# Substitutions in a nanobody against isoleucine--tRNA ligase

The target, isoleucine--tRNA ligase from a marine sediment metagenome (possibly a single domain): MPGYVVSSEGNYAVAVPTEISPELASEGMAREIVHRLQIMRRSAGFDIADYIVTYYQGEAYVRQVMEEFADYIKQETLSKELVEGVPEEDVFTESHKLGGYDILLGVRKGAVY

The starting nanobody binder: QVQLQESGGGLVQPGGSLRLSCAASGRTFGTILSSWFRQAPGKEREFVAVAVRSTGATFYADSVQGRFTVSRDDAKNTVYLQMNSLKPEDTAVYYCAIYVRERGGSTKAYWGQGTQVTVSS

Backbone model:
């Protein structure tokens, strides 16, 4: 059951829903995804101005974030496309766990615009 | 440097089940992903399922979620796709692919030759 945490530390003494407002949590997830993609661009050796194609695969929540924040993510990572799935070609790929959600990300250089 | 051989395809009735196998040989150290794709006649190849080696996480295309299960047997160097509740729309050539992190950090995808699955009454 996602969104519930039981804690015995000083701030919590009972099981409560830990889901922050959907908008705040989704925005935070989108920023973290952008951060990871920016690192992956550097790790893959891409130039700062290269446009890329970004691949993602994840749980339903992650997919919703990618859809909701698509314009933001594309702009911040210079992604010309966000493609759900696993790429068929050789693509720099990393798996991540962000906010407890598994996500698979991939990046490749895109064709000149 | 990596060879993949799919098996287990065939003709099955709607609602039936099949289990595909993909036996890997060669330099499979550094495998990070094990995946299945499919290609129906006249269509582009599409993603079906993937297993992440490091975490055990699995992901599926929406069209197969809840019906297909990908798994690995590391001792046999084999990837499986259990296909339940098969529909005519699942008719395709199924391809196994593994992704191997090579020295120097690059990732290389290796593909099998495919196995035919036909779902027909």
């Amino acid at each position: 059951m996602p969104g519930y945490v039981v804690s015995s530390e000083g701030n919590y003494a009972v099981a409560v829903p830990t889901e922050i407002s959907p908008e705040l949590a989704s925005e935070g997830m989108a920023r973290e995804i952008v951060h990871r993609l920016q690192i992956m661009r550097r790790s893959a050796g891409f130039d700062i101005a290269d446009y890329i194609v970004t691949y993602y695969q994840g749980e339903a929540y992650v997919r919703q974030v990618m859809e909701e924040f698509a314009d933001y993510i594309k702009q911040e990572t210079l992604s010309k496309e966000l493609v759900e799935g696993v790429p068929e070609e050789d693509v720099f790929t990393e798996s991540h766990k962000l906010g407890g959600y598994d996500i698979l990300l991939g990046v490749r250089k895109g064709a000149v615009y | 440097q990596v060879q993949l051989q799919e098996s287990g395809g065939g003709l099955v009735q709607p609602g039936g089940s099949l289990r595909l196998s993909c036996a890997a040989s060669g330099r499979t150290f550094g495998t990070i992903l094990s995946s299945w794709f499919r290609q129906a006649p006249g269509k582009e190849r599409e993603f079906v399922a993937v297993a992440v080696r490091s975490t055990g996480a699995t992901f599926y295309a929406d069209s197969v979620q809840g019906r297909f299960t990908v798994s690995r047997d590391d001792a046999k160097n084999t990837v499986y796709l259990q296909m339940n509740s098969l529909k005519p729309e699942d008719t395709a050539v199924y391809y196994c692919a593994i992704y191997v992190r090579e020295r120097g950090g690059s990732t290389k995808a290796y593909w099998g030759q495919g196995t035919q699955v036909t779902v027909s009454s």

The target site centred on Val86 to Ser95, where a loop bearing acidic Glu88, Glu89 and Asp90 led into a strand containing Val91, Phe92 and Thr93. It also included target strand residues Gln57 and Asp102 to Leu104, and helical Ser43, Ala44 and Arg63.

Numbering is sequential along each chain and follows no antibody scheme. All structures and binding outcomes here are predictions, with no affinity measurements behind them. Each mutant was built on and compared with the running best, initially the starting nanobody, which could not be placed reliably on the target.

## Y99G + G105Y

Binder Tyr99 and Gly105, in the CDR3 loop, had no assignable contacts. Computed binding went down. The mutant's placement was also uncertain, leaving no structural explanation.

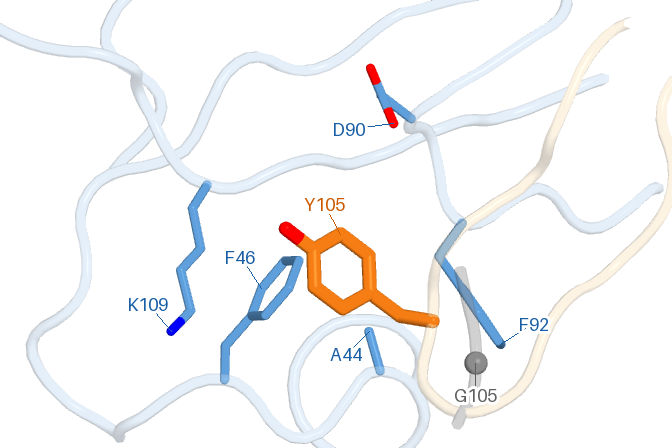
G105Y near target Ala44, Phe46 and Phe92, with the old binder laid onto the new pose (old side chain gray, new orange, target blue). These views use one predicted model apiece and draw its polar contacts as dashes; only those that persist from model to model count as bonds in the text.

## F59N

Binder Phe59, in CDR2, likewise had no defined partners. Asparagine was predicted to diminish binding. Lost aromatic surface may have mattered, but no dependable pose showed how.

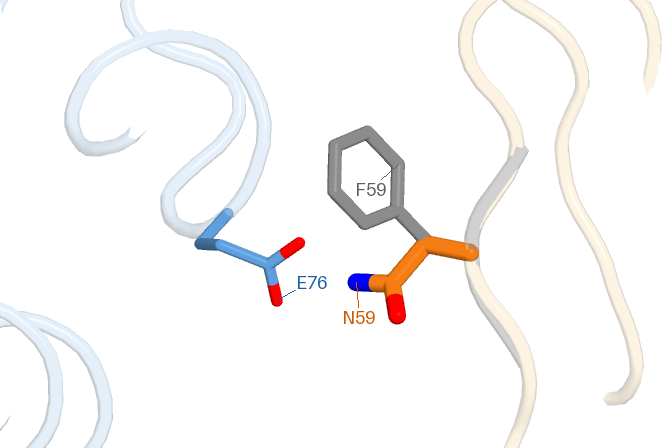
F59N near target Glu76, with the old binder laid onto the new pose.

## T107A + K108R

Neither Thr107 nor Lys108 in CDR3 had established contacts. The pair was predicted to boost binding greatly and became the running best. A defined pose emerged, with Ala107 hydrogen bonded backbone to backbone with target Val91, and Arg108 against target Asp90. A smaller side chain may have let the backbones meet, while arginine suited the acidic loop, but neither substitution was tested alone.

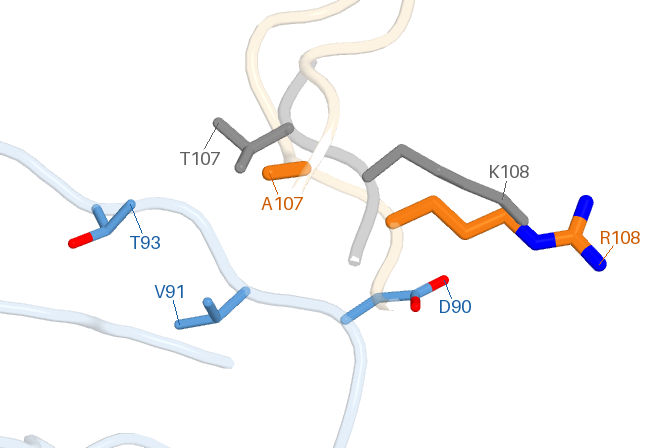
T107A + K108R beside target Asp90, Val91 and Thr93.

## F59Q + R108N

Binder Phe59 lay against target Gln57, Gly58, Asp102, Ile103 and Leu104, and Arg108 against target Asp90. Computed binding went down sharply. The pose became uncertain, plausibly because polar glutamine could not replace the ring's broad packing, although losing arginine may have contributed.

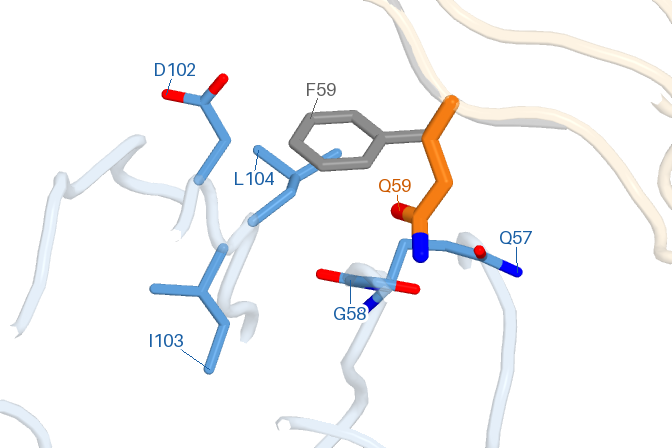
F59Q laid onto the earlier pose, near target Gln57, Gly58 and Asp102 to Leu104.

## S106V + A109H

In CDR3, Ser106 grazed target Val91 and Phe92, while the Ala109 backbone hydrogen bonded to target Asp90. This mutant was predicted to be very harmful. No reliable placement remained. Histidine may have crowded the acidic loop, but its effect could not be separated from valine's.

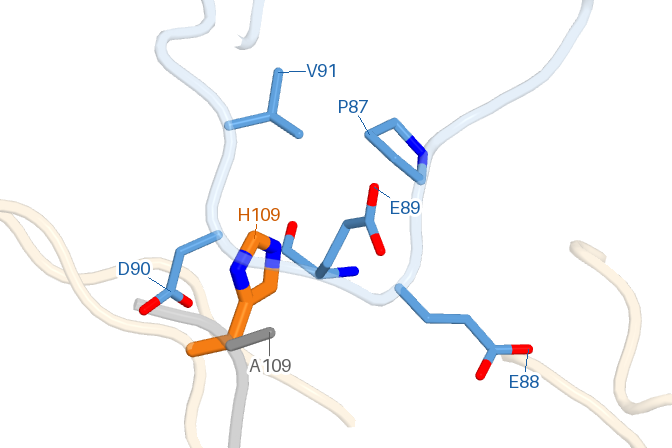
A109H beside target Pro87 to Val91.

## S106I

Binder Ser106, in light contact with target Val91 and Phe92, was now changed alone. Isoleucine was expected to enhance affinity and was carried forward. It nestled against target Asp90, Val91 and Phe92, and this added nonpolar packing apparently outweighed a lost contact between binder Val52 and target Ser95.

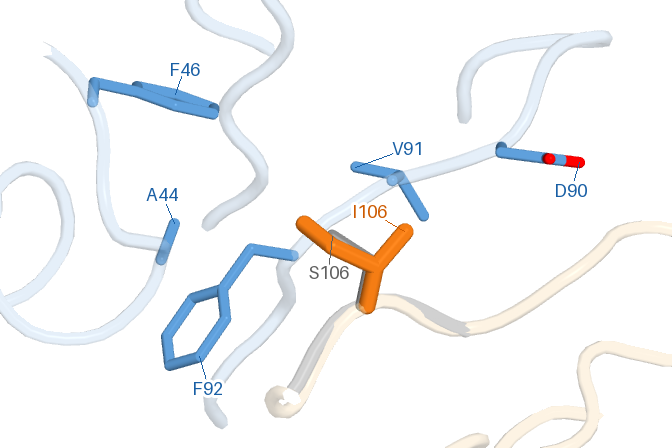
S106I among target Ala44, Phe46 and Asp90 to Phe92.

## G104T + A109P

Binder Gly104 in CDR3 brushed target Ser43 and Ala44, and Ala109 made its backbone bond to target Asp90. Computed binding went up, giving a new running best. Thr104 only skimmed target Ser43, while Pro109 exchanged the bond for packing against target Glu89. Binder Arg108 gained a salt bridge to target Asp90, though binder Trp111 lost its hydrogen bond to the target Glu88 backbone. Proline may have stiffened CDR3 usefully, but its share was not isolated.

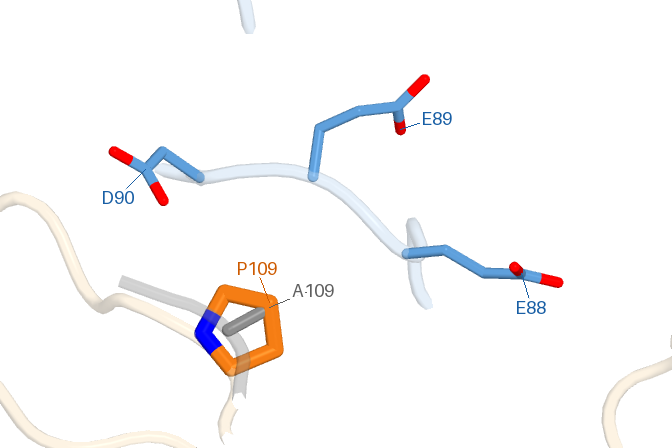
A109P beside target Glu88, Glu89 and Asp90.

## F59T

Binder Phe59 still covered target Gln57, Gly58 and Asp102 to Leu104. Threonine was predicted to diminish binding greatly. The defined pose vanished with this single substitution, suggesting that a short polar side chain could not do the ring's work.

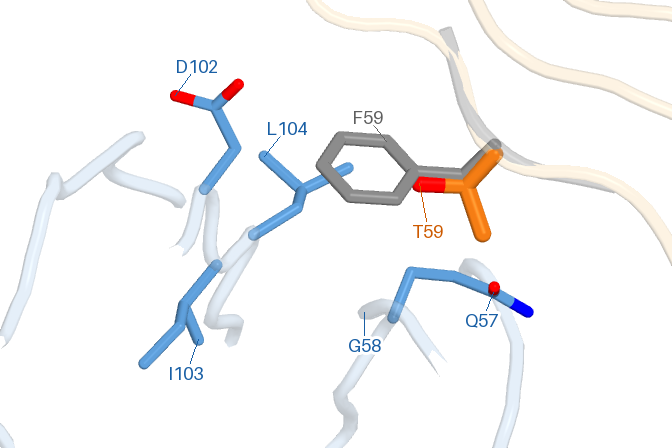
F59T laid onto the earlier pose, near target Gln57, Gly58 and Leu104.

## F59D + P109L

Binder Phe59 occupied that same patch, and Pro109 touched target Glu89. The pair was expected to reduce affinity severely. The binder could no longer be placed with confidence. Aspartate probably sacrificed packing and brought like charge near target Asp102, while leucine removed proline's backbone restraint.

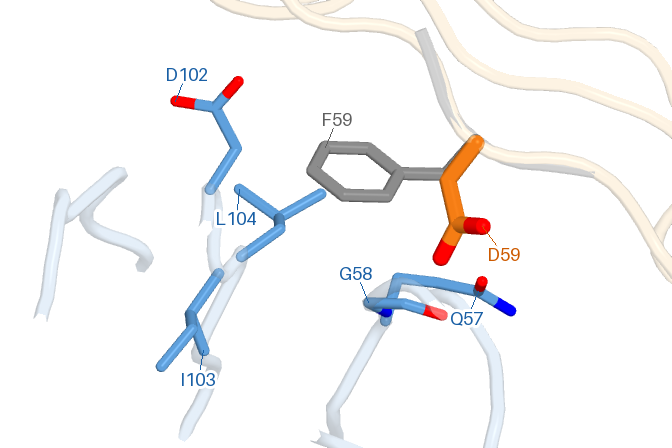
F59D laid onto the earlier pose, near target Gln57, Asp102 and Leu104.

## T104S + R108S

Binder Thr104 skimmed target Ser43, and Arg108 formed the salt bridge with target Asp90. Two serines were predicted to be harmless but no improvement, so the running best stood. Ser104 kept the light contact, and Ser108 hydrogen bonded to target Asp90, suggesting that a neutral polar partner could suffice there.

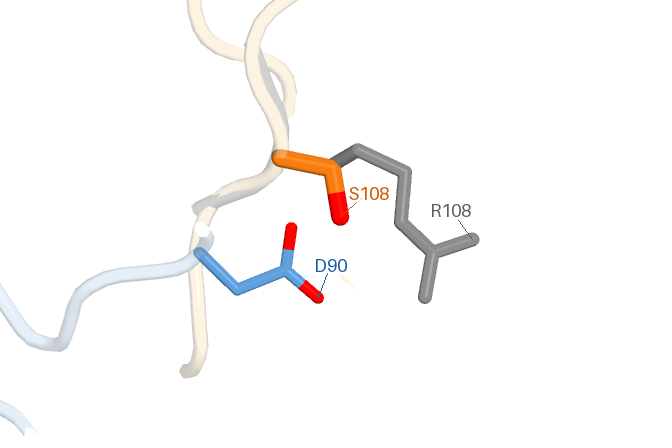
R108S beside target Asp90.

## L33M + I106Y

Leu33 in CDR1 rested on target Thr93 and Leu104, and binder Ile106 on target Asp90 to Phe92. Computed binding went down. Met33 kept only target Leu104. Tyr106 gave up target Asp90 and reached target Ala44, hydrogen bonding to its backbone.

Binder Gly105 gained a backbone bond with target Thr93, but binder Arg45 and Tyr99 lost packing on target Glu88 and Val91, respectively, and binder Glu102 approached the like-charged target Asp90. The rearrangement seemingly cost more than it returned.

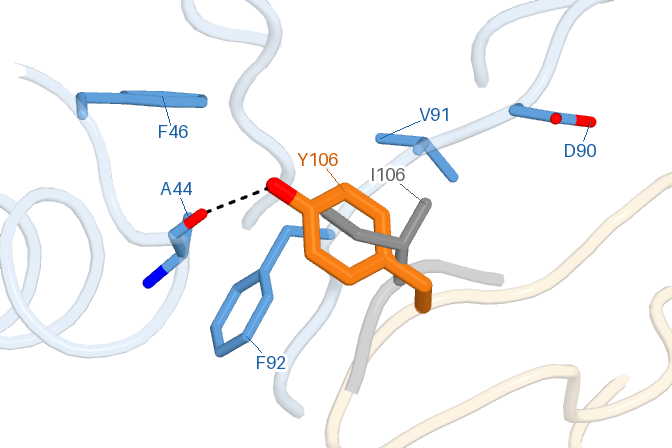
I106Y among target Ala44, Phe46 and Asp90 to Phe92.

## L33Y

Binder Leu33, against target Thr93 and Leu104, was next replaced alone. Tyrosine was predicted to be very harmful. It retained both partners and added target Val86, so the contacts did not explain the loss. A bulky ring with a polar tip may have fitted poorly.

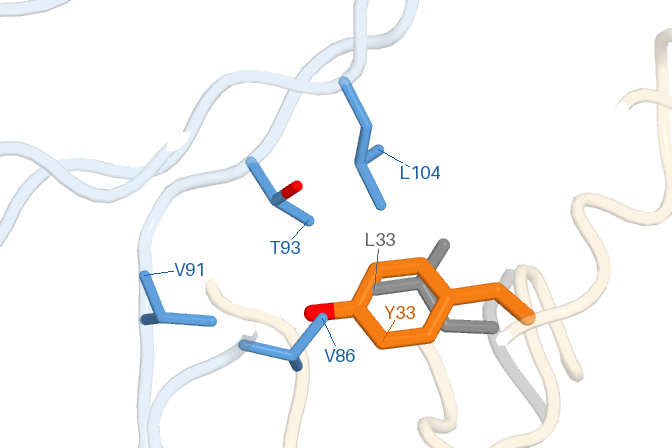
L33Y among target Val86, Val91, Thr93 and Leu104.

## Y99F + I106L

Binder Tyr99 touched target Val86 and Val91 and hydrogen bonded to the target Pro87 backbone, while Ile106 spanned target Asp90 to Phe92. Computed binding went down steeply. Phe99 retained only target Val86, and Leu106 only target Phe92. Binder Leu33 lost target Thr93, and the Arg108 salt bridge broke. The missing hydroxyl, the altered branching or both probably loosened the fit, conservative as these substitutions looked.

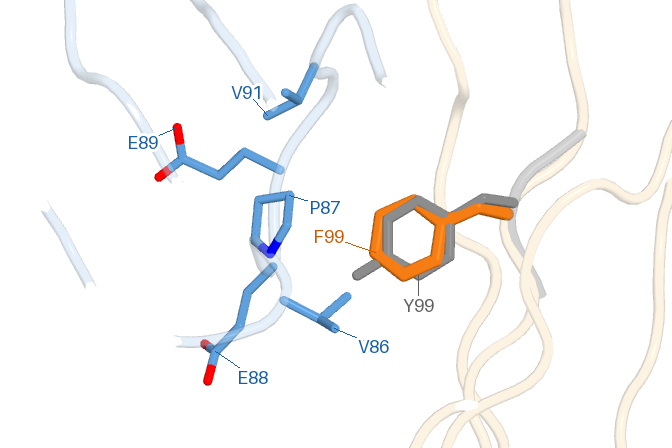
Y99F beside target Val86, Pro87 and Val91.

## G30N + I32A + E102Q

Binder Gly30 in CDR1 and Glu102 in CDR3 had no persistent target contacts, and Ile32 in CDR1 only grazed target Thr93. The trio was predicted to be helpful and became the running best. None of the new residues touched the target steadily, but binder Arg101 gained a hydrogen bond to the target Thr93 backbone, and binder Phe47 lost target Gly85. The benefit was presumably indirect, through loop shape or less negative charge near an acidic site.

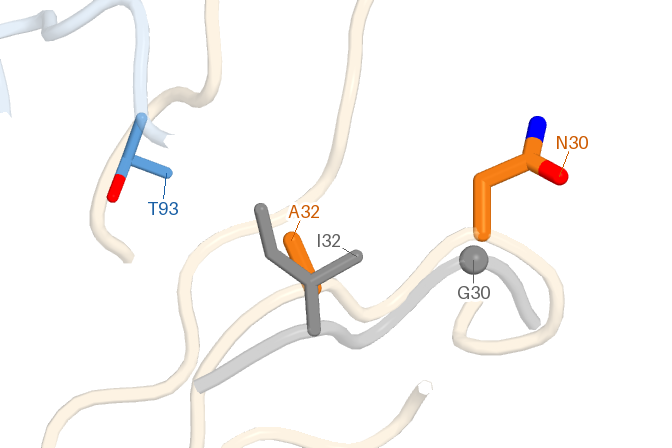
I32A and G30N with target Thr93.

## S54D + R101K

Ser54 in CDR2 had no lasting partner, while binder Arg101 bonded to the target Thr93 backbone. Computed binding was essentially unchanged, and the mutant was not kept. Neither Asp54 nor Lys101 engaged the target consistently, suggesting that this bond was dispensable.

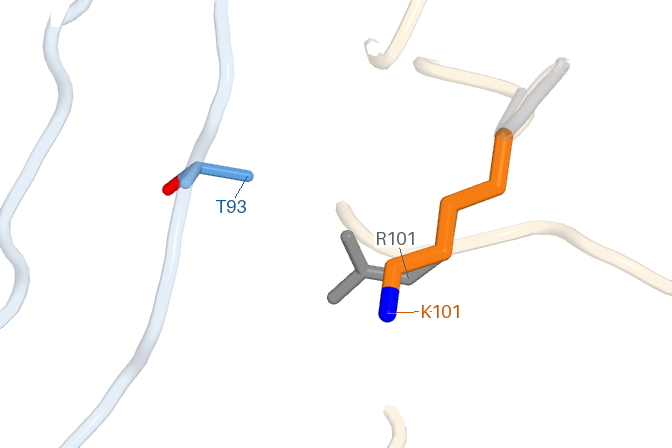
R101K with target Thr93.

## A57Y + Y99W + I106Y

Ala57 in CDR2 touched target Asp102. Binder Tyr99 engaged target Val86, Pro87 and Val91, and Ile106 target Asp90 to Phe92. The mutant was expected to reduce affinity greatly. No trustworthy pose survived, perhaps because three enlarged side chains overfilled the interface, though none could be blamed individually.

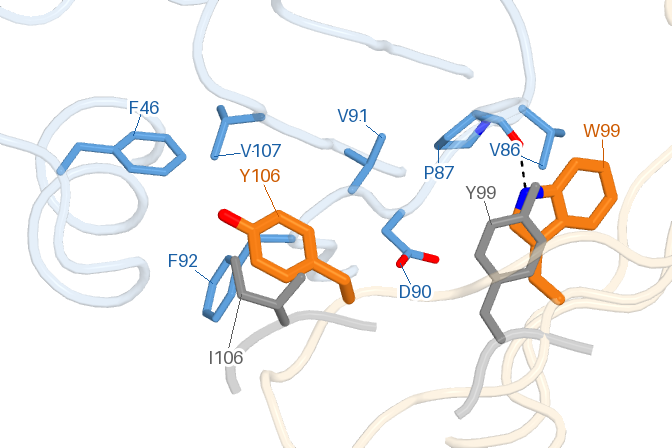
I106Y and Y99W near target Val86, Pro87, Val91 and Phe92.

## A57G + P109N

Binder Ala57 sat against target Asp102, and Pro109 against target Glu89. These substitutions were predicted to diminish binding strongly. Gly57 made no steady contact, while Asn109 hydrogen bonded to the target Glu88 backbone and, through its own backbone, to target Asp90. Binder Phe47 regained target Gly85, but binder Val52 lost target Ser95. The new bonds apparently could not offset lost packing and more flexible loops.

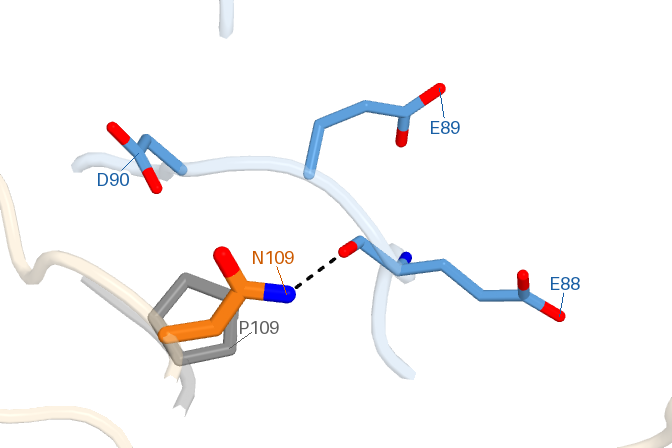
P109N beside target Glu88, Glu89 and Asp90.

## The resulting nanobody

The overall best carried G30N + I32A + E102Q + G104T + S106I + T107A + K108R + A109P and was predicted to bind far better than the start, with a confidently modelled interface.

Its sequence: QVQLQESGGGLVQPGGSLRLSCAASGRTFNTALSSWFRQAPGKEREFVAVAVRSTGATFYADSVQGRFTVSRDDAKNTVYLQMNSLKPEDTAVYYCAIYVRQRTGIARPYWGQGTQVTVSS

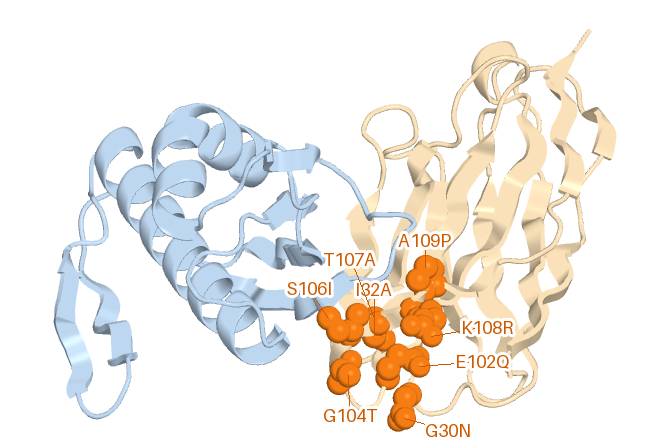
The whole final complex, with the target pale blue, the binder pale orange and side chains differing from the start as orange spheres.

## What this target wants from a binder

The predictions favored a CDR3 fitted closely along target Val86 to Thr93. That meant tyrosine at binder position 99 for packing and a hydrogen bond, isoleucine at 106 against target Val91 and Phe92, small alanine at 107 where the backbones paired, arginine or serine at 108 to engage target Asp90, and proline at 109. Among these, only Ile106 was tested alone.

Around target Leu104, they favored aromatic Phe59 and aliphatic Leu33 on the binder, supported by Val52 and Ala57. Unvaried binder residues completed the modelled interface: Phe37, Phe47, Val50 and Trp111 packed around target Val86 and Glu88, while Arg45 and Asp62 formed salt bridges with target Glu88 and Arg63, respectively.

The predictions disfavored polar or acidic replacements for binder Phe59, tyrosine at 33, and combinations that added aromatic bulk at 106 or removed Tyr99 or Pro109. Extra hydrogen bonds were no assurance of better computed binding when close packing was lost.